# Mutating a nanobody against an Apibacter Rieske protein

The target was a Rieske domain-containing protein from Apibacter, possibly one domain of a longer chain. A 126-residue nanobody was modelled against a site formed by its strands and adjoining loops. All structures and binding outcomes here were computed, and none is an experimental finding.

Target sequence: MIKKNINLFLFFLIFSLFTHCTNGDKTISCFPNTSINVALDLGLPSNQNLASINGYVYVPAGPLSGTRGLIVINTSQGFVAYDRNAPHICPSESSTLEVVDDFYILCPDDGAQWLFNGQPIGDKAAGRPPKSYPAQLIGNMVYINYN

Starting nanobody: DVQLVESGGGLVQAGGSLRLSCAASGFTFSKYNMYWGRQAPGKGREWVSGIEAEDGAIAYASSVKGRFTISRDNAKNTLYLQMNNLKPEDTALYYCVKDPGSSSSYGDGPLGILYWGQGTQVTVSS

Backbone model:
């Protein structure tokens, strides 16, 4: 009985590892490869906008927050964290993503646009959503961790 | 001066239909992307649908796709939203929204501001 359960458990472990692979990164090859490790306290004044649905904050650029920083949004489907480097063109100041009027995300360089859920508006981004990172609300903290 | 005047809102029962109109003036309507946005009570703004100026490409938020149809009449400077199979969650103030950039200005200039109309109220009773 123990032998059967061990074999089934090992099979589930292997299968679980395969099912935790994220769907493909659709960013272009010049997109920066950076580690993300950010924690946002929803109790701090600088993060107050995250308390409201469709509220957002920018996280400044840094060693663990991306070369252009992050956009973190409280969506109706949970928190999302986007790299501010545009997914479809090589990074520059003009390709750094912005939130416009709490309404959509914009790449100022070429006018590419996205909904807050990452859906492209039109075809300027060639079907590429903004690069997203896992974001988890635990207690009063939003944790954003990648590689 | 950019002006956007929405009309066609009202009270409707669930499953019903409404057609919203937006009369636009103060800019060359045919050259700009136009959007519908909405704001439900106690919630933030929500992007609903958009129509591009150049090729007329159309996009919808997933919550309205298949039920709402955006269109524009460039001869009348009017944006439309046909809303079918309305649900109580569609209750909101609906806004006509002008994008600040044409295709020719996005590559050349700074980001402009969005222009919002006054909105038209849509209320869907169950």

At the start, the target's Phe103 was surrounded by the binder's Tyr35, Trp47, Val97, Leu114 and Trp116. Hydrogen bonds reached the target's Asn54, Asp101, Tyr104, Gln113 and Gln119. Mutations always refer to the binder, numbered sequentially along its chain rather than by an antibody convention. Each mutant was made from, and compared with, the best design so far, called the parent.

## 1. E52Q

The binder's Glu52, in CDR2, only grazed the target's Gly122 and Asp123. E52Q kept its shape but removed its charge. The predicted effect on target engagement was a large reduction, and the parent was retained. The mutant could not be placed reliably, and the faint original contacts did not explain so great a loss.

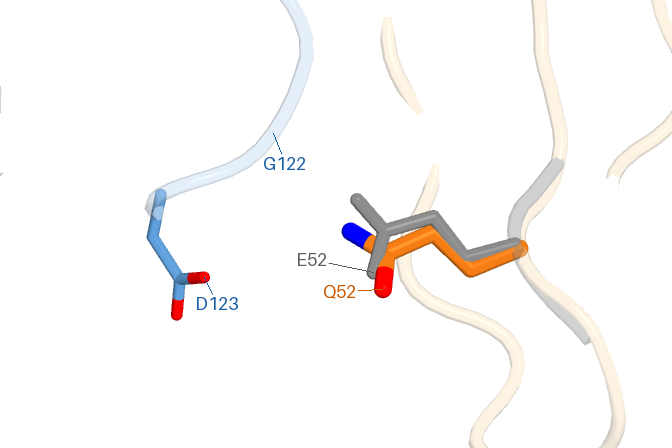
E52Q overlaid on the parent's pose, with the old side chain in gray, the new one in orange and the target's Gly122 and Asp123 in blue. The close-ups each come from a single predicted structure, whose polar contacts are dashed; the discussion ignores those that don't recur across predictions.

## 2. E52N

E52N put a shorter amide in place of the same lightly engaged glutamate. With this mutation, the binder ranked far below the parent in predicted binding. Again no dependable pose emerged to suggest a reason, and the binder kept Glu52.

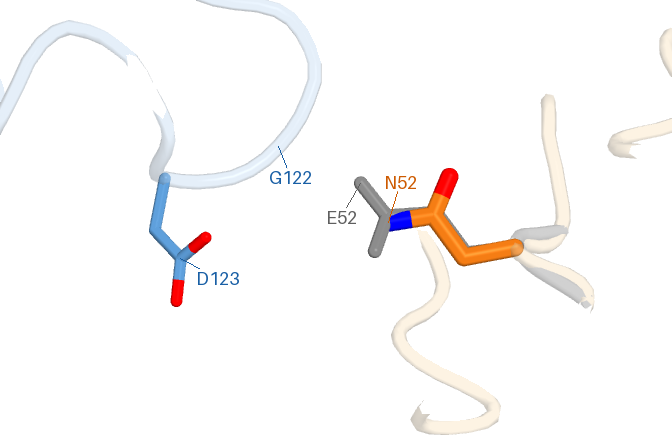
E52N overlaid on the parent's pose, beside the target's Gly122 and Asp123.

## 3. A57S and I113K

A57S added a hydroxyl in CDR2, and I113K added a positive charge in CDR3. Neither original residue touched the target steadily. Given both mutations, the model expected improved binding, and this mutant became the parent.

The new residues made no lasting contacts either, while the binder's Tyr106 stopped packing against the target's Asp110. The contacts left the gain unexplained, and neither mutation could be credited alone.

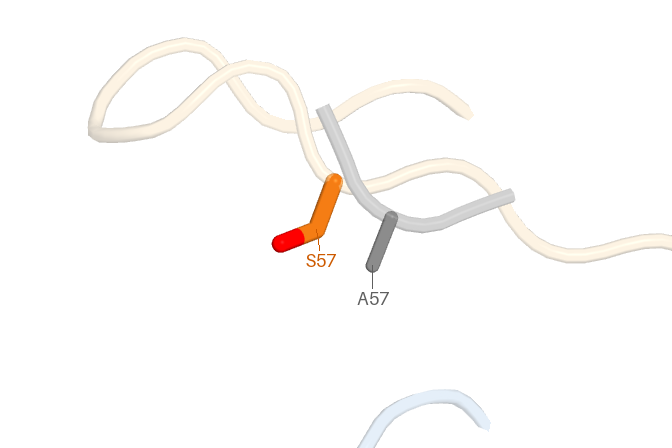
A57S, with no target residue near enough to draw.

## 4. K31E and K113I

K31E reversed a charge in CDR1, while K113I restored the starting isoleucine. Neither lysine had a steady partner on the target. The mutant's predicted affinity was lower than the parent's, and it was dropped. Its pose was uncertain. A more negative binder might suit this aspartate-rich site poorly, but the two mutations could not be separated.

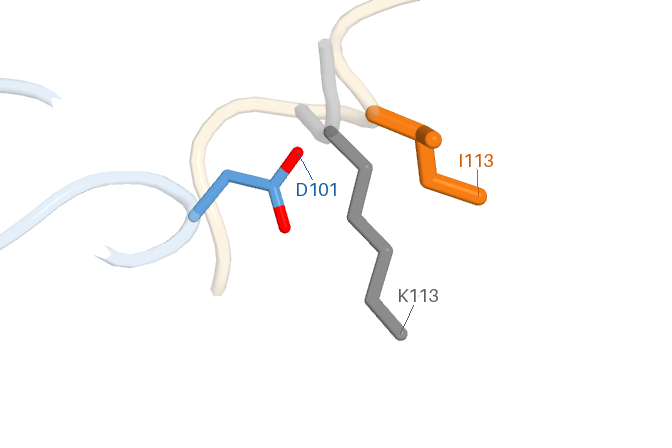
K113I, shown with the target's Asp101.

## 5. G112Y

The binder's Gly112, in CDR3, had no regular contact with the target. Following G112Y, predicted binding was reduced, so the glycine stayed. The tyrosine did rest against the target's Val100 and Leu106, a reminder that added contacts need not improve a design. The loop may have depended on glycine's backbone freedom.

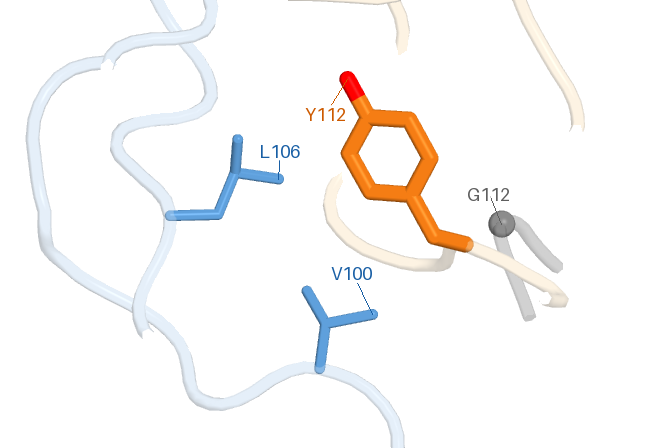
G112Y, with the target's Val100 and Leu106.

## 6. D99L and Y106D

In CDR3, the binder's Asp99 hydrogen-bonded to the target's Tyr104, and the binder's Tyr106 lay against the target's Leu106 and Gly111. D99L removed one charge as Y106D introduced another. Their modelled effect was sharply reduced engagement, and neither was kept. No reliable pose was found. A carboxylate replacing a ring against nonpolar surface could be costly, though a poorly fitting leucine was also possible.

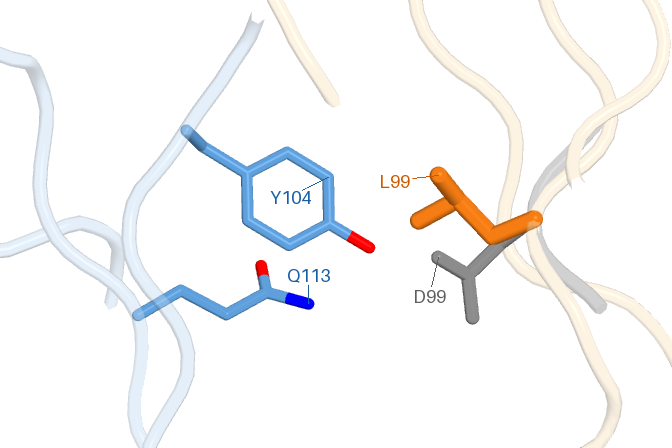
D99L overlaid on the parent's pose, with the target's Tyr104 and Gln113.

## 7. E52F

In this parent, the binder's Glu52 had no steady target contact. With E52F, the binder ranked above the parent in predicted binding and replaced it. The new ring packed against the target's Ile121, which the binder's Trp47 had touched from the start. It probably extended that hydrophobic patch in a way glutamate and the amides could not.

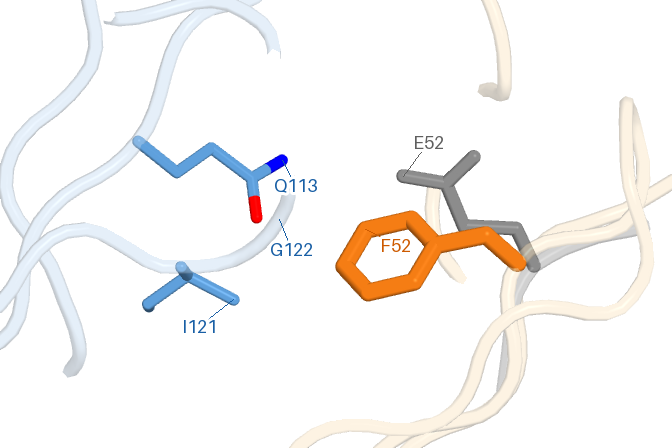
E52F, with the target's Gln113, Ile121 and Gly122.

## 8. D108A

The binder's Asp108, in CDR3, did not consistently reach the target. Given D108A, the model expected essentially unaltered binding, and the parent stood. Alanine found no partner either, suggesting that this side chain mattered little to the interface.

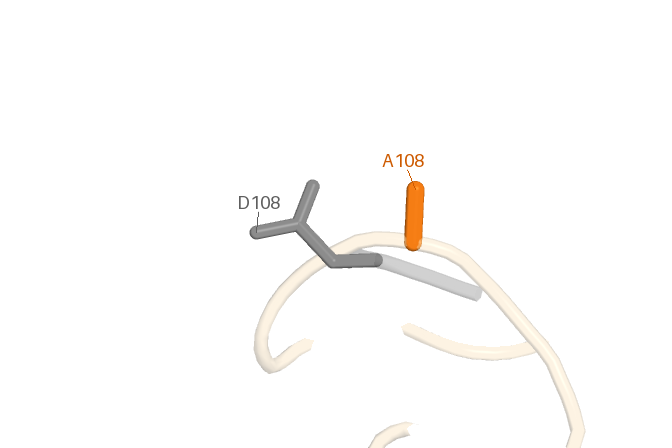
D108A, with no target residue close enough to show.

## 9. D99N and L114Y

D99N neutralized the aspartate that hydrogen-bonded to the target's Tyr104. L114Y enlarged a CDR3 leucine nestled among the target's Val100, Asp101, Phe103 and Tyr104. This mutant had far lower computed affinity than the parent and was set aside. It lacked a trustworthy pose. Tyrosine may have crowded the space that leucine filled, although asparagine could have contributed too.

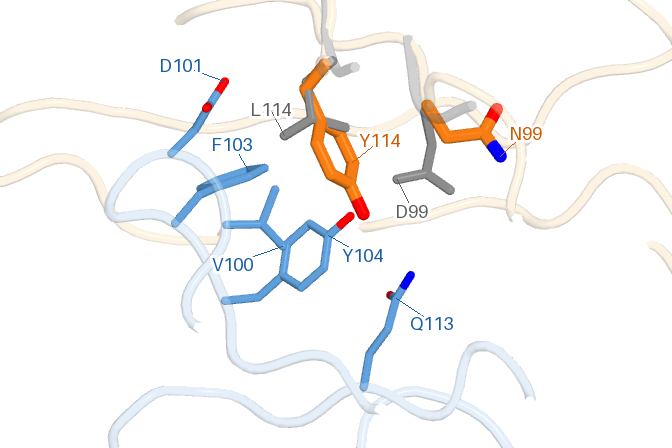
L114Y and D99N overlaid on the parent's pose, with the target's Val100, Asp101, Phe103, Tyr104 and Gln113.

## 10. K31D and D108A

Neither Lys31 nor Asp108 of the binder held a steady target contact. Following K31D and D108A, predicted binding was about the same, and the parent was retained. Neither new residue engaged the target. A close approach of like charges, between the binder's Asp55 and the target's Asp123, disappeared without evident benefit. Since D108A alone had been neutral, K31D appeared tolerable too.

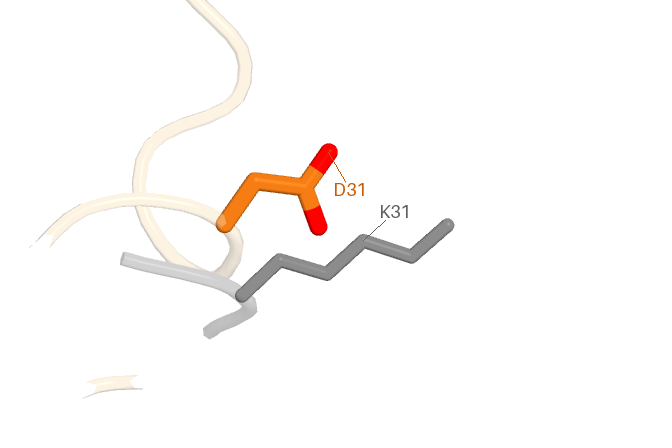
K31D, with no target residue within drawing range.

## 11. F52T

F52T exchanged the ring lying against the target's Ile121 for a small, polar side chain. The predicted effect was reduced engagement, so the binder kept Phe52. Threonine made no persistent contact, supporting the idea that this position benefited from nonpolar bulk long enough to reach the isoleucine.

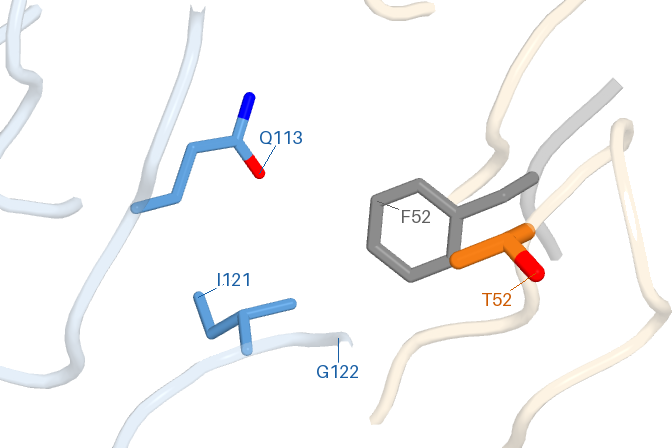
F52T, with the target's Gln113, Ile121 and Gly122.

## 12. F52H

F52H replaced the same partner of the target's Ile121 with a smaller, more polar ring. With histidine, the binder was predicted to rank far below the parent, and it was not pursued. The pose shifted, and the histidine merely brushed the target's Gly122. An aromatic ring alone was apparently insufficient without phenylalanine's hydrophobic character.

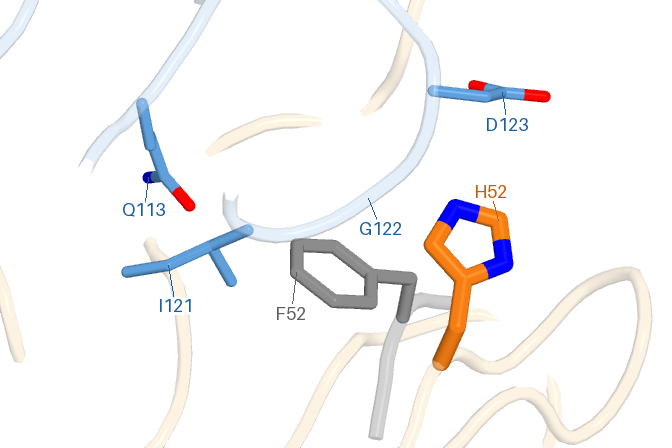
F52H, with the target's Gln113, Ile121, Gly122 and Asp123.

## 13. S103N and L114T

S103N altered a CDR3 serine with no steady contact. L114T shortened the leucine touching the target's Val100, Asp101, Phe103 and Tyr104. Given this pair, the model expected greatly diminished binding, and the parent stayed. The complex could not be modelled with confidence. Lost leucine packing seemed the likelier cause, but neither mutation was tested alone.

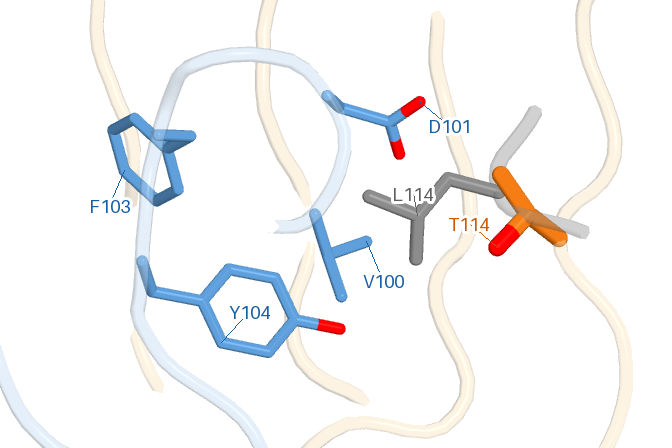
L114T, with the target's Val100, Asp101, Phe103 and Tyr104.

## 14. Y106F

Y106F removed the hydroxyl from a ring that, in this parent, rested on the target's Gly111. The mutant's predicted affinity was similar to the parent's, and it was not adopted.

Phenylalanine touched the target's Leu106 and Gly111. Elsewhere, the binder's Leu114 gained a backbone hydrogen bond to the target's Asp101, and the binder's Asp55 no longer sat close to the target's Asp123. These shifts brought no net gain, and the hydroxyl appeared dispensable.

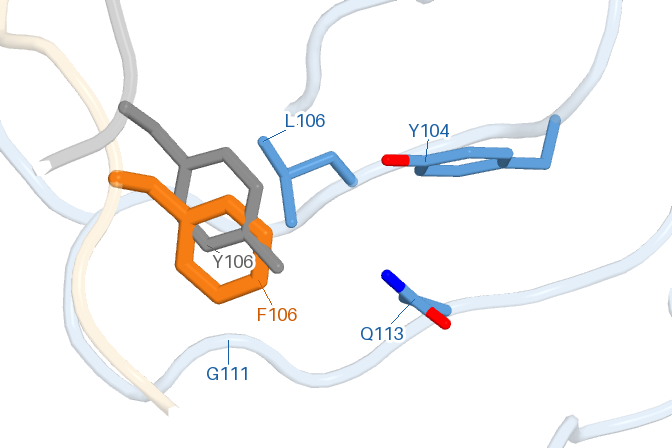
Y106F, with the target's Tyr104, Leu106, Gly111 and Gln113.

## 15. Y35Q

The binder's Tyr35, in CDR1, packed against the target's Phe103 and Tyr104 and hydrogen-bonded to its Gln113. Following Y35Q, predicted binding fell steeply, and tyrosine was retained. The mutant had no well-defined pose. Glutamine can form hydrogen bonds, but it probably could not replace a broad ring that both covered aromatic neighbours and positioned a hydroxyl.

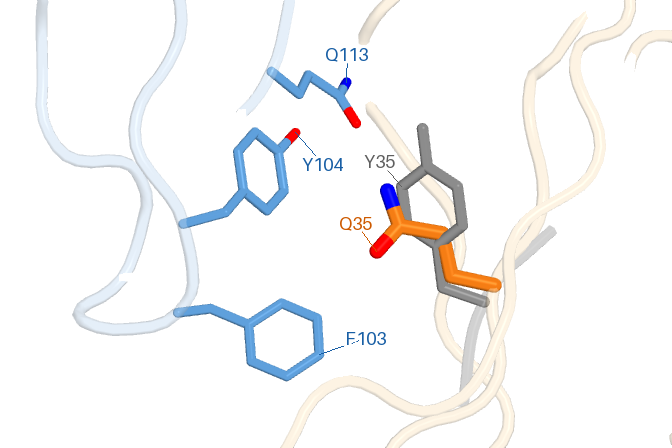
Y35Q, with the target's Phe103, Tyr104 and Gln113.

## 16. D99V

D99V replaced the aspartate hydrogen-bonded to the target's Tyr104 with a compact, nonpolar side chain. The predicted effect on engagement was a large improvement, and this mutant became the parent.

Valine only skimmed the target's Tyr104 and Gln113. Further along CDR3, however, the binder's Pro110 gained packing against the target's Gly111, and the binder's Leu111 against the target's Pro108. Valine may have avoided the cost of burying a charge while its branched shape helped seat the loop. Leucine and asparagine had also removed the charge, but only alongside other mutations, so their own effects remained unknown.

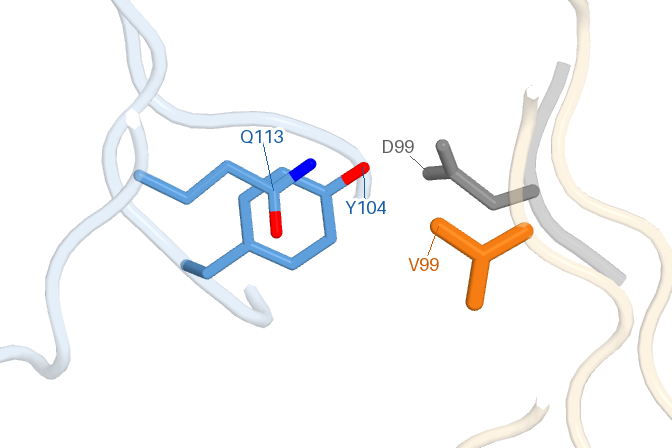
D99V, with the target's Tyr104 and Gln113.

## 17. P100A

The binder's Pro100, in CDR3, lightly touched the target's Tyr104. With P100A, the binder ranked far below the parent in predicted binding, and proline stayed.

Alanine made no steady contact. The binder's Leu114 gained packing against the target's Phe103, but the binder's Arg45 and Pro110 lost theirs against the target's Asp102 and Gly111, respectively. Proline restricts backbone motion, so its main job may have been to hold CDR3 in shape.

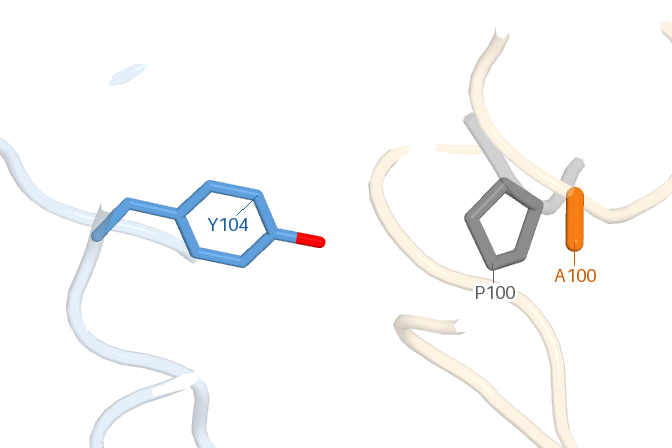
P100A, with the target's Tyr104.

## The best design and what the target favors

The best design was mutant 16, carrying E52F, A57S, D99V and I113K. Its predicted binding was far better than the starting design's, and its interface was modelled with confidence.

Final nanobody: DVQLVESGGGLVQAGGSLRLSCAASGFTFSKYNMYWGRQAPGKGREWVSGIFAEDGSIAYASSVKGRFTISRDNAKNTLYLQMNNLKPEDTALYYCVKVPGSSSSYGDGPLGKLYWGQGTQVTVSS

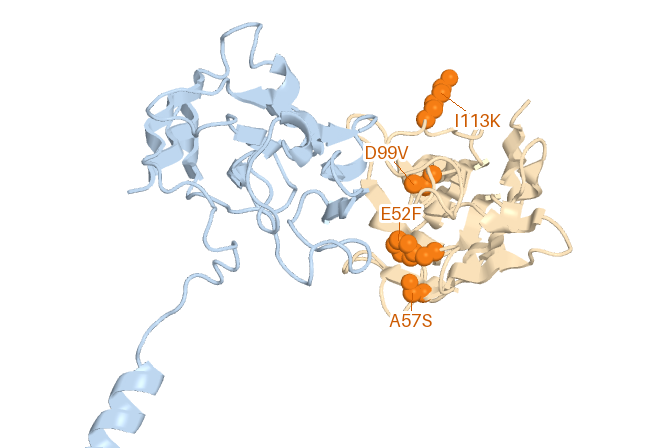
The whole final complex, with the target in pale blue, the binder in pale orange and side chains that differ from the start as orange spheres.

The predictions favored aromatic and aliphatic cover for the target's Phe103 and Tyr104, supplied by the binder's Tyr35, Trp47, Val97, Leu114 and Trp116. The binder's Trp47 and Phe52 extended that cover to the target's Ile121, while the binder's Pro110 and Leu111 met the target's Gly111 and Pro108.

Hydrogen bonds surrounded this packing. The binder's Tyr35 and Trp116 bonded to the target's Gln113 and Asp101. Bonds involving backbone atoms joined the binder's Gly44, Arg45, Tyr60 and Ser102 to the target's Ile53, Asp101, Gln119 and Lys124, respectively.

Among the binder residues tried, the predictions favored a hydrophobic ring at 52, tyrosine at 35 and compact, nonpolar valine at 99, with Pro100 and Gly112 preserved, probably for loop shape. Ser57 and Lys113 were supported only as a pair. The predictions argued against amides, threonine or histidine at 52, glutamine at 35, alanine at 100 and a bulky ring at 112. Less certainly, because the evidence came from double mutants, they also discouraged replacing the binder's Leu114 or putting an acidic side chain at its position 106.